Interviewer: A phenylalanine ends the target chain, right at the binding site. The target is the GH16 domain of keratan-sulfate endo-1,4-beta-galactosidase from Sphingobacterium multivorum: NATTVATTDYELIWSDEFNSSGGFDSTKWSYADRGTVAWNKYMTSLPAYASQDGSNLVLRMDNAVVAGDPVAYHAGGVKSMGKFSMTYGKVEVRAKFTQGRGSWPAIWMMPEPATAYGGWPSCGEIDSMEHVNNESVMYHTIHNGSVTNANGGSTASKSATYNTTDYNLYTMIWSPNDIRFYVNNSLQYTYARVSGGGTQQWPFDVPFYLILNQAGGAGWPGAITNADLPFSMQVDYVRVYKLPLF

The starting minibinder has 69 residues: MKKKMYEIEVELLGKKYKFEVFATEKQVKKMKKFIQGQIDFYLEEGDEKVAKDVIKNYREFIEEVNKKN

Co-folded model of the target and the binder:
Amino acid sequence: NATTVATTDYELIWSDEFNSSGGFDSTKWSYADRGTVAWNKYMTSLPAYASQDGSNLVLRMDNAVVAGDPVAYHAGGVKSMGKFSMTYGKVEVRAKFTQGRGSWPAIWMMPEPATAYGGWPSCGEIDSMEHVNNESVMYHTIHNGSVTNANGGSTASKSATYNTTDYNLYTMIWSPNDIRFYVNNSLQYTYARVSGGGTQQWPFDVPFYLILNQAGGAGWPGAITNADLPFSMQVDYVRVYKLPLF
Amino acid sequence: MKKKMYEIEVELLGKKYKFEVFATEKQVKKMKKFIQGQIDFYLEEGDEKVAKDVIKNYREFIEEVNKKN
């Protein structure tokens, strides 16, 4: 079966099973930082927005008042930057998330350092899962100098159906030749390295780190309908394997 | 297992391609299966040009691996 690599032994090299209660493992993750762009403008470094419930990492978004922090919404995310990065591998993330107008959960990777190949989008971005609002599909997206336009959209993006009421397994397999995206072990999208594309087309030969976040209220999803809050993404586990290439 | 210089042979459209890699026998078997699987995938999809790129991309990768050993 030429469409599957599932028969190949993959060696686990890093994971978080999220089986504790309280804060996340700080040797593996940091809070995603607040910034000025759409996905991170409400990131909030408080346990209320990123913590474990005994079975999951819970990344929450709501409009609660946080003393000393007057932004309209507060949201959670974590990143492995400075603690774990990889070049090539298989990444499995089992997660579920709420739907709602303005919601934007994501499972994705950025290079470390982000200055590789001159910065974003040329440095690359790998989005295993993005979802907005109440759509019945989620999206796999690649960003790089060849596919990402001035408005931040990508021609290397594909939607896939998913179980809207339960966990899904989001898998990416990143090799020297391509990046493949799976939902529940079914191959959905392949982005190939091609002759003549250079680093603008294929910057995916440097270390990338993981980001998990519940965003919303700006950019792609648009404004939040407050009656739909709270939003959450619940992550059962992250497992990273090296490829059978060494 | 001890690393040695092994030859990996893969096939694309009836033509054989060879890579020399410094690895263990177990590693070589896994590498061959993985690379051949990607070639076969693109041929089945009808993407012969991309299938040929698999050969080029893995030759480059293996050369870098060998330099580091």

Designer: Every structure and outcome here comes from computation, not experiment. Mutations are always in the binder, and residues numbered above 69 are always the target's.

Interviewer: Binder Ile8, on the first strand, has no stable target contact, while Lys30, on the first helix, rests against Pro244. Does I8L/K30R strengthen binding?

Designer: Yes, predicted binding strengthens slightly, making this the current lead. Leu8 and Arg30 behave like their predecessors, though binder Met31 gains a backbone hydrogen bond with Pro244. The contacts don't reveal which mutation helps.

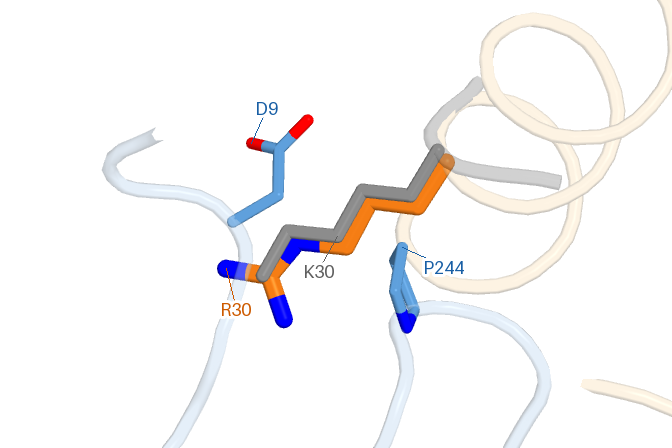
K30R near target Asp9 and Pro244, with the old side chain gray, the new orange and target residues blue. Throughout, dashed lines are the polar contacts of just the one model drawn; the description keeps to bonds found in a majority of the models.

Interviewer: Met31 also touches Leu245, and binder Asp53, on the second helix, meets Val194 and hydrogen-bonds to Ser195. Does M31G/D53N weaken or strengthen binding?

Designer: Neither; predicted binding is steady, and the lead stays. Binder Leu8, Val21 and Ala23 now reach Phe246, perhaps because glycine leaves room. Losses may offset that: Gly31 misses Leu245, binder Phe61 leaves Phe246, and Asn53 merely touches Ser195.

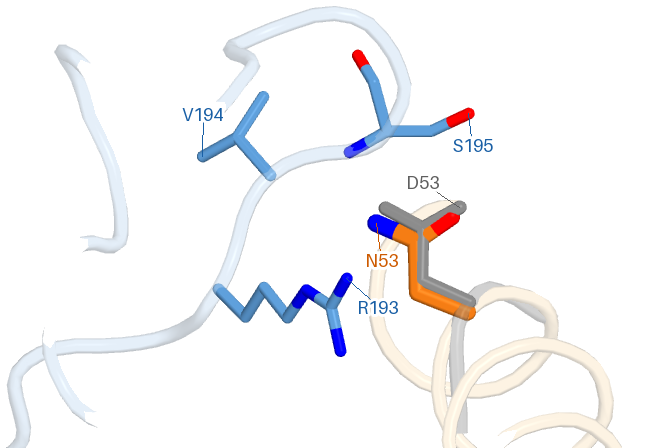
D53N beside target Arg193, Val194 and Ser195.

Interviewer: On the binder's first helix, Gln27 hydrogen-bonds to Phe246's backbone and Ile35 grazes Leu245. True or false: Q27Y/I35Y changes binding very little.

Designer: False; predicted binding deteriorates sharply. Both tyrosines hydrogen-bond to the target's tail, but the backbone bond between Met31 and Pro244 disappears. Two large rings may push the tail out of position.

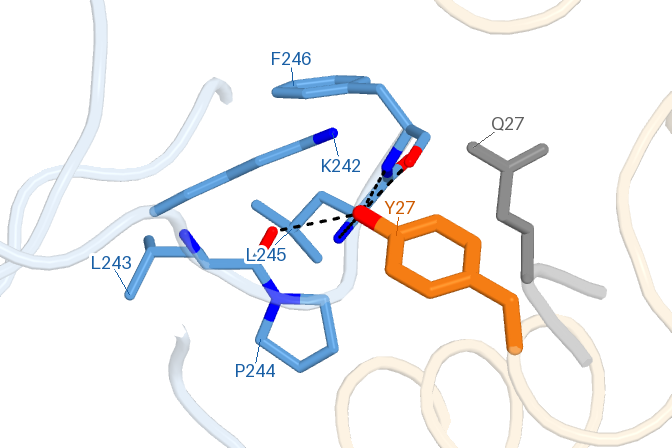
Q27Y beside the target's tail, Lys242 through Phe246.

Interviewer: Binder Arg30 touches Pro244, and Asp53 holds Val194 and Ser195. Is binding preserved in R30K/D53N?

Designer: Yes, essentially preserved in the prediction, so the lead is unchanged. Lys30 still meets Pro244. Asn53 loses the hydrogen bonds to Ser195, but binder Lys56 forms one, possibly compensating.

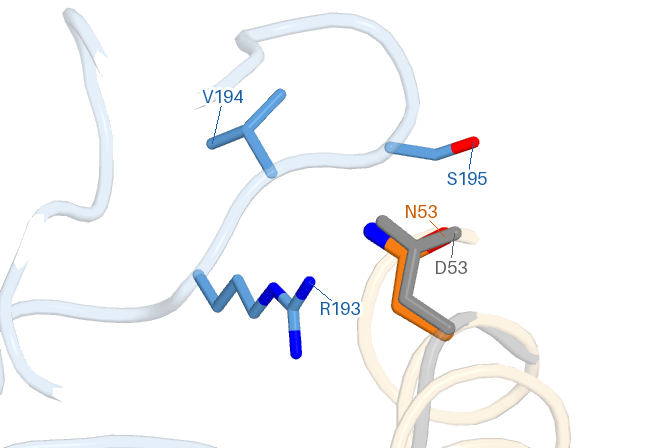
D53N with the target loop from Arg193 to Ser195.

Interviewer: Gln38, on the binder's first helix, hydrogen-bonds to Ser175 and Asp178, as Asp53 does to Ser195. So if I introduce Q38H/D53Y, does binding go down?

Designer: Yes, it's predicted to drop. His38 switches to Asn177 and Arg180, while Tyr53 lies against Val194 and Ser195 without hydrogen bonding. The rings may fit these polar spots poorly, though either could be responsible.

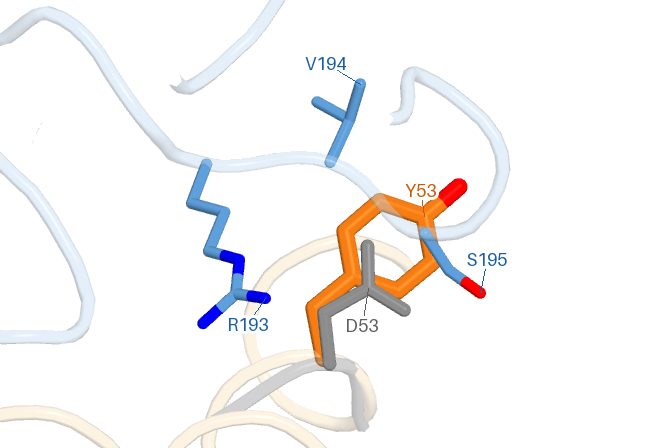
D53Y beside target Arg193, Val194 and Ser195.

Interviewer: Binder Gln27 and Arg30 contact Phe246 and Pro244, respectively. Is the interaction likely to be reinforced by Q27Y/R30W?

Designer: No, the prediction is that it's undermined. Tyr27 hydrogen-bonds to Lys242 and Trp30 to target Asp9, but Met31 again loses its backbone bond. Both Tyr27 designs share that loss, which casts suspicion on the tyrosine without isolating it.

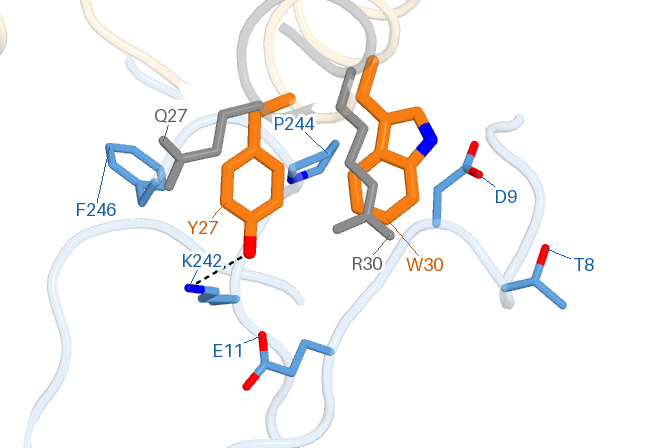
Q27Y/R30W near target Asp9, Lys242, Pro244 and Phe246.

Interviewer: Tyr58, on the binder's second helix, lies against Pro176, Asn177 and Leu245 and, like Gln38, hydrogen-bonds to Ser175. Does Q38N/Y58R strengthen binding?

Designer: No, predicted binding gets much weaker. No reliable arrangement of the complex emerges, so there are no contacts to interpret. Shortening the amide while putting a charge against proline and leucine plausibly disrupts the site's centre.

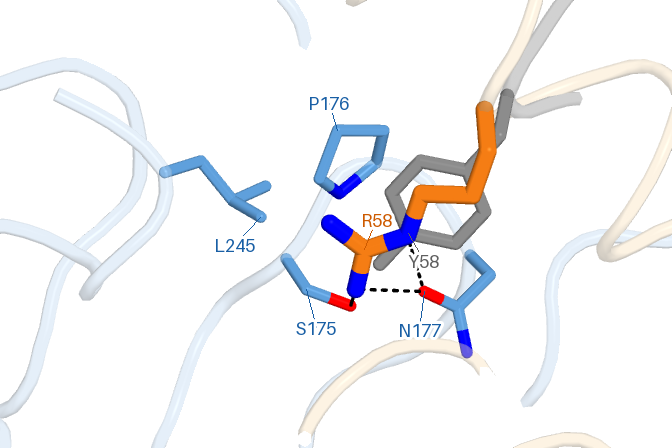
Y58R with target Ser175, Pro176, Asn177 and Leu245.

Interviewer: Binder Met31 sits against Leu245, and nearby Lys33 forms a salt bridge with target Asp9. Does M31K/K33R weaken or strengthen binding?

Designer: It weakens computed binding. Arg33 keeps the bridge and Lys31 hydrogen-bonds to Leu245's backbone, but the Pro244 backbone bond goes, and binder Gln27 releases Phe246. A long, charged side chain may suit this greasy tail poorly.

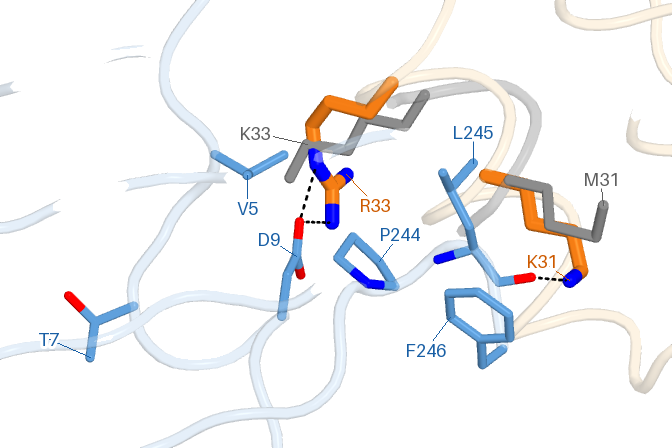
M31K/K33R near target Val5, Asp9 and Pro244 through Phe246.

Interviewer: Met31 holds Pro244 and Leu245, while Phe61, on the binder's second helix, meets Tyr88, Pro176, Leu245 and Phe246. True or false: M31A/F61Y changes binding very little.

Designer: False; predicted binding improves, and this becomes the current lead. Tyr61 keeps the same partners. Ala31 retains the backbone bond and touches Leu245 and Phe246, while binder Leu8, Val21 and Ala23 close around Phe246. Alanine may open room as glycine does while still supporting Leu245, but the tyrosine could contribute too.

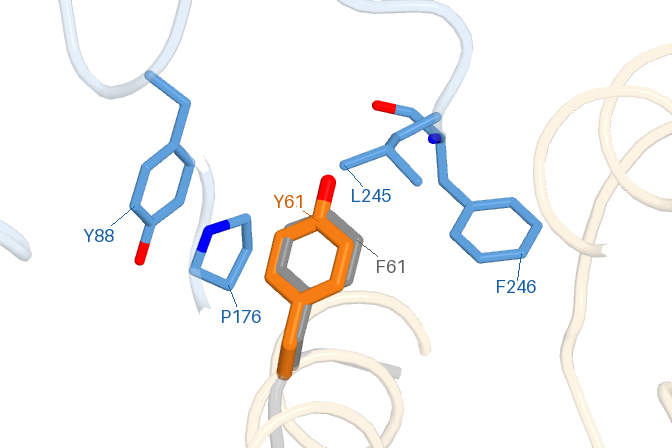
F61Y among target Tyr88, Pro176, Leu245 and Phe246.

Interviewer: Binder Tyr61 now occupies that patch, and Lys49, on the same helix, just brushes Ser195. Is binding preserved in K49Y/Y61L?

Designer: No, it's predicted to be greatly reduced. Tyr49 finds no lasting contact, Leu61 misses Leu245, and the binder's strands lose Phe246. An aromatic ring at 61 probably helps seat the tail.

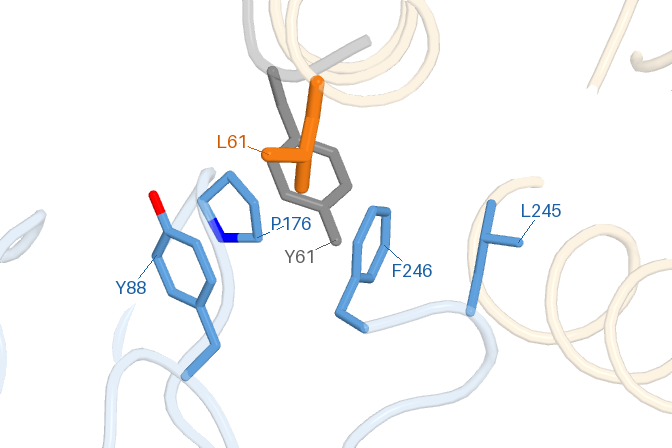
Y61L among target Tyr88, Pro176, Leu245 and Phe246.

Interviewer: Binder Gln38 hydrogen-bonds to Ser175 and Asp178. One turn along, Tyr42 also bonds to Asp178 and touches Thr190 and Ala192. So if I introduce Q38S/Y42F, does binding go down?

Designer: No, modelled binding holds steady, and the lead stays. Ser38 hardly reaches the target, while Phe42 rests on Asp178, Thr190 and Ala192. Those hydrogen bonds seem dispensable here, perhaps because the ring remains.

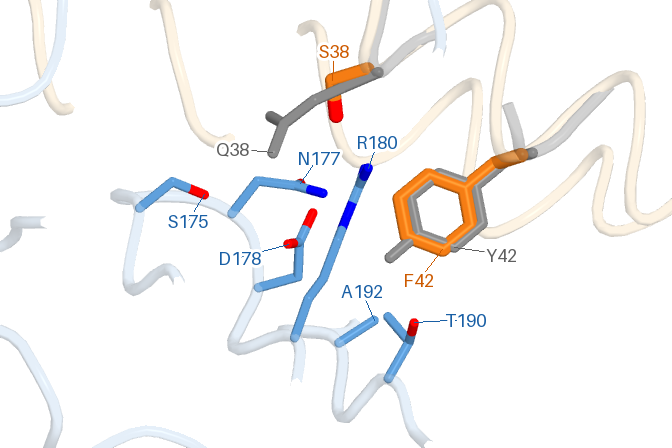
Q38S/Y42F near target Ser175, Asp178, Thr190 and Ala192.

Interviewer: Binder Asp53 contacts Val194 and Ser195, and its helix neighbour Asn57 hydrogen-bonds to Asn177 and touches Arg193. Is the interaction likely to be reinforced by D53I/N57E?

Designer: No, it's expected to be badly undermined, and the binder can't be placed with confidence. Glutamate cannot donate a hydrogen bond as asparagine can, and isoleucine may suit the polar loop poorly, but both explanations are conjecture.

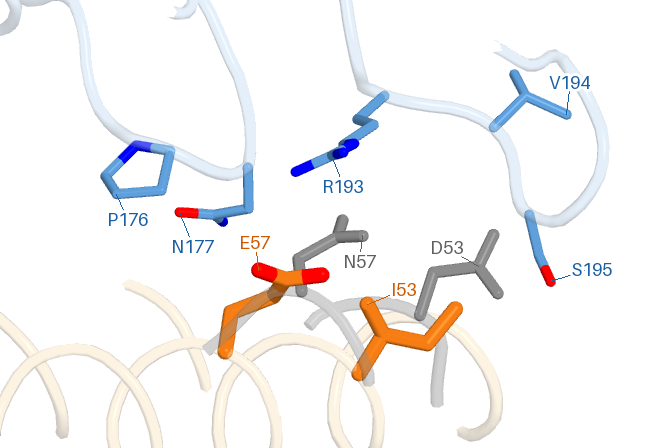
D53I/N57E with target Pro176, Asn177 and Arg193 through Ser195.

Interviewer: Binder Ala31 nestles against the tail, and Glu60, on the second helix, forms a salt bridge with Arg193. Does A31F/E60Q strengthen binding?

Designer: No, predicted binding gets weaker. Phe31 touches Leu245 and Phe246 but loses the backbone bond, binder Leu8 leaves Phe246, and Gln60 only skims Arg193. Crowding, the lost charge pair or both could explain it.

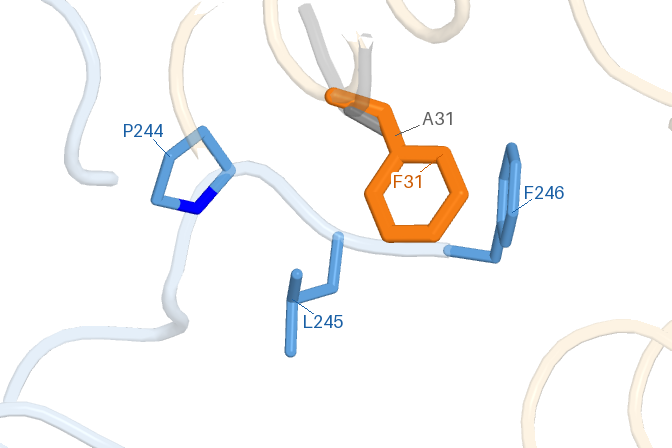
A31F beside target Pro244, Leu245 and Phe246.

Interviewer: On the binder's second helix, Val50 grazes Ala192, while Asp53 touches Val194 and hydrogen-bonds to Ser195's backbone. Does V50G/D53N weaken or strengthen binding?

Designer: It strengthens predicted binding and becomes the current lead. Gly50 has no stable contact, Asn53 only brushes the target, and binder Tyr42 trades Thr190 for a hydrogen bond to Asn177. The other D53N designs are neutral, hinting at a role for glycine, but their backgrounds differ and the contacts explain little.

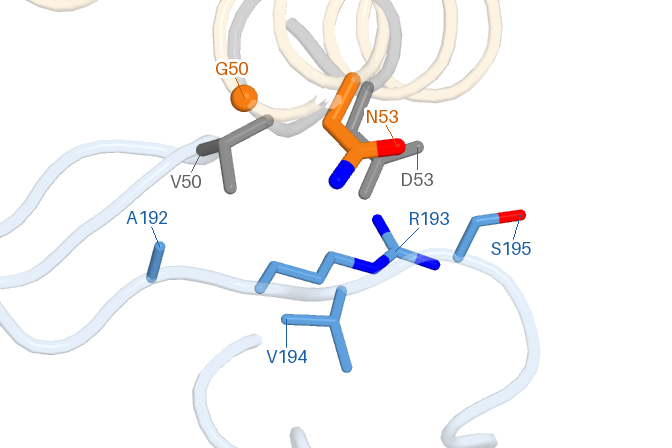
V50G/D53N beside target Ala192 through Ser195.

Interviewer: Phe41, on the binder's first helix, covers target Ala2, Arg180 and Leu187, and binder Tyr58 meets Pro176, Asn177 and Leu245. True or false: F41A/Y58F changes binding very little.

Designer: False; computed binding deteriorates severely. Ala41 scarcely reaches target Ala2, Phe58 exchanges Pro176 and Asn177 for Phe246, and the binder's strands lose Phe246. Both the missing ring and the rearranged packing may matter.

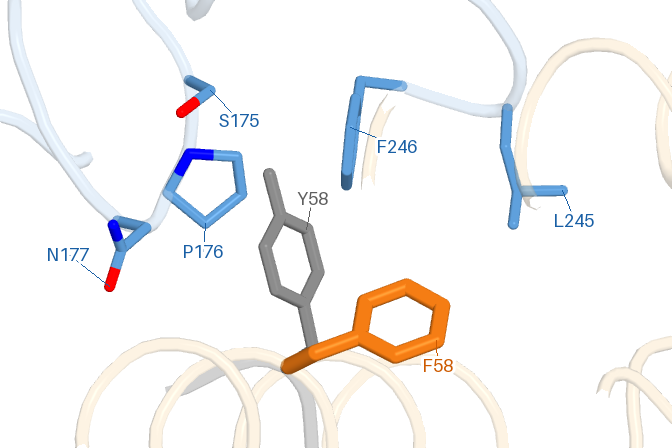
Y58F with target Ser175 through Asn177, Leu245 and Phe246.

Interviewer: Which design comes out best overall?

Designer: The one carrying I8L/K30R/M31A/V50G/D53N/F61Y, with a confidently modelled interface and far better predicted binding than the start: MKKKMYELEVELLGKKYKFEVFATEKQVKRAKKFIQGQIDFYLEEGDEKGAKNVIKNYREYIEEVNKKN

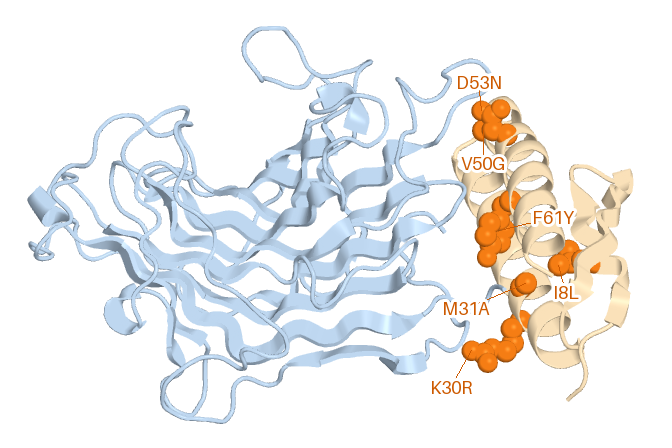
The final complex, with the target pale blue, the binder pale orange and side chains that differ from the start as orange spheres.

Interviewer: What does this target want from a binder?

Designer: The predictions favor a roomy hydrophobic pocket for its terminal Leu245 and Phe246. Binder Leu8, Val21, Ala23, Ile35, Ile62 and Val65 line it, with a small alanine at 31 whose backbone bonds to Pro244. Aromatic rings carry much of the rest: binder Phe34, Tyr58 and Tyr61 span the tail and the Ser175 to Asn177 stretch, while Phe41 covers Arg180 and Leu187.

They also favor keeping binder Asn57's amide against Asn177 and Glu60's negative charge against Arg193. Serine at 38 with phenylalanine at 42 is tolerated, as is asparagine at 53, which does best alongside Gly50.

Because the mutations come in pairs, individual blame is tentative. Still, the predictions argue against bulk at binder positions 27, 30, 35 and 53, lysine or phenylalanine at 31, and removing the rings at 41, 58 or 61.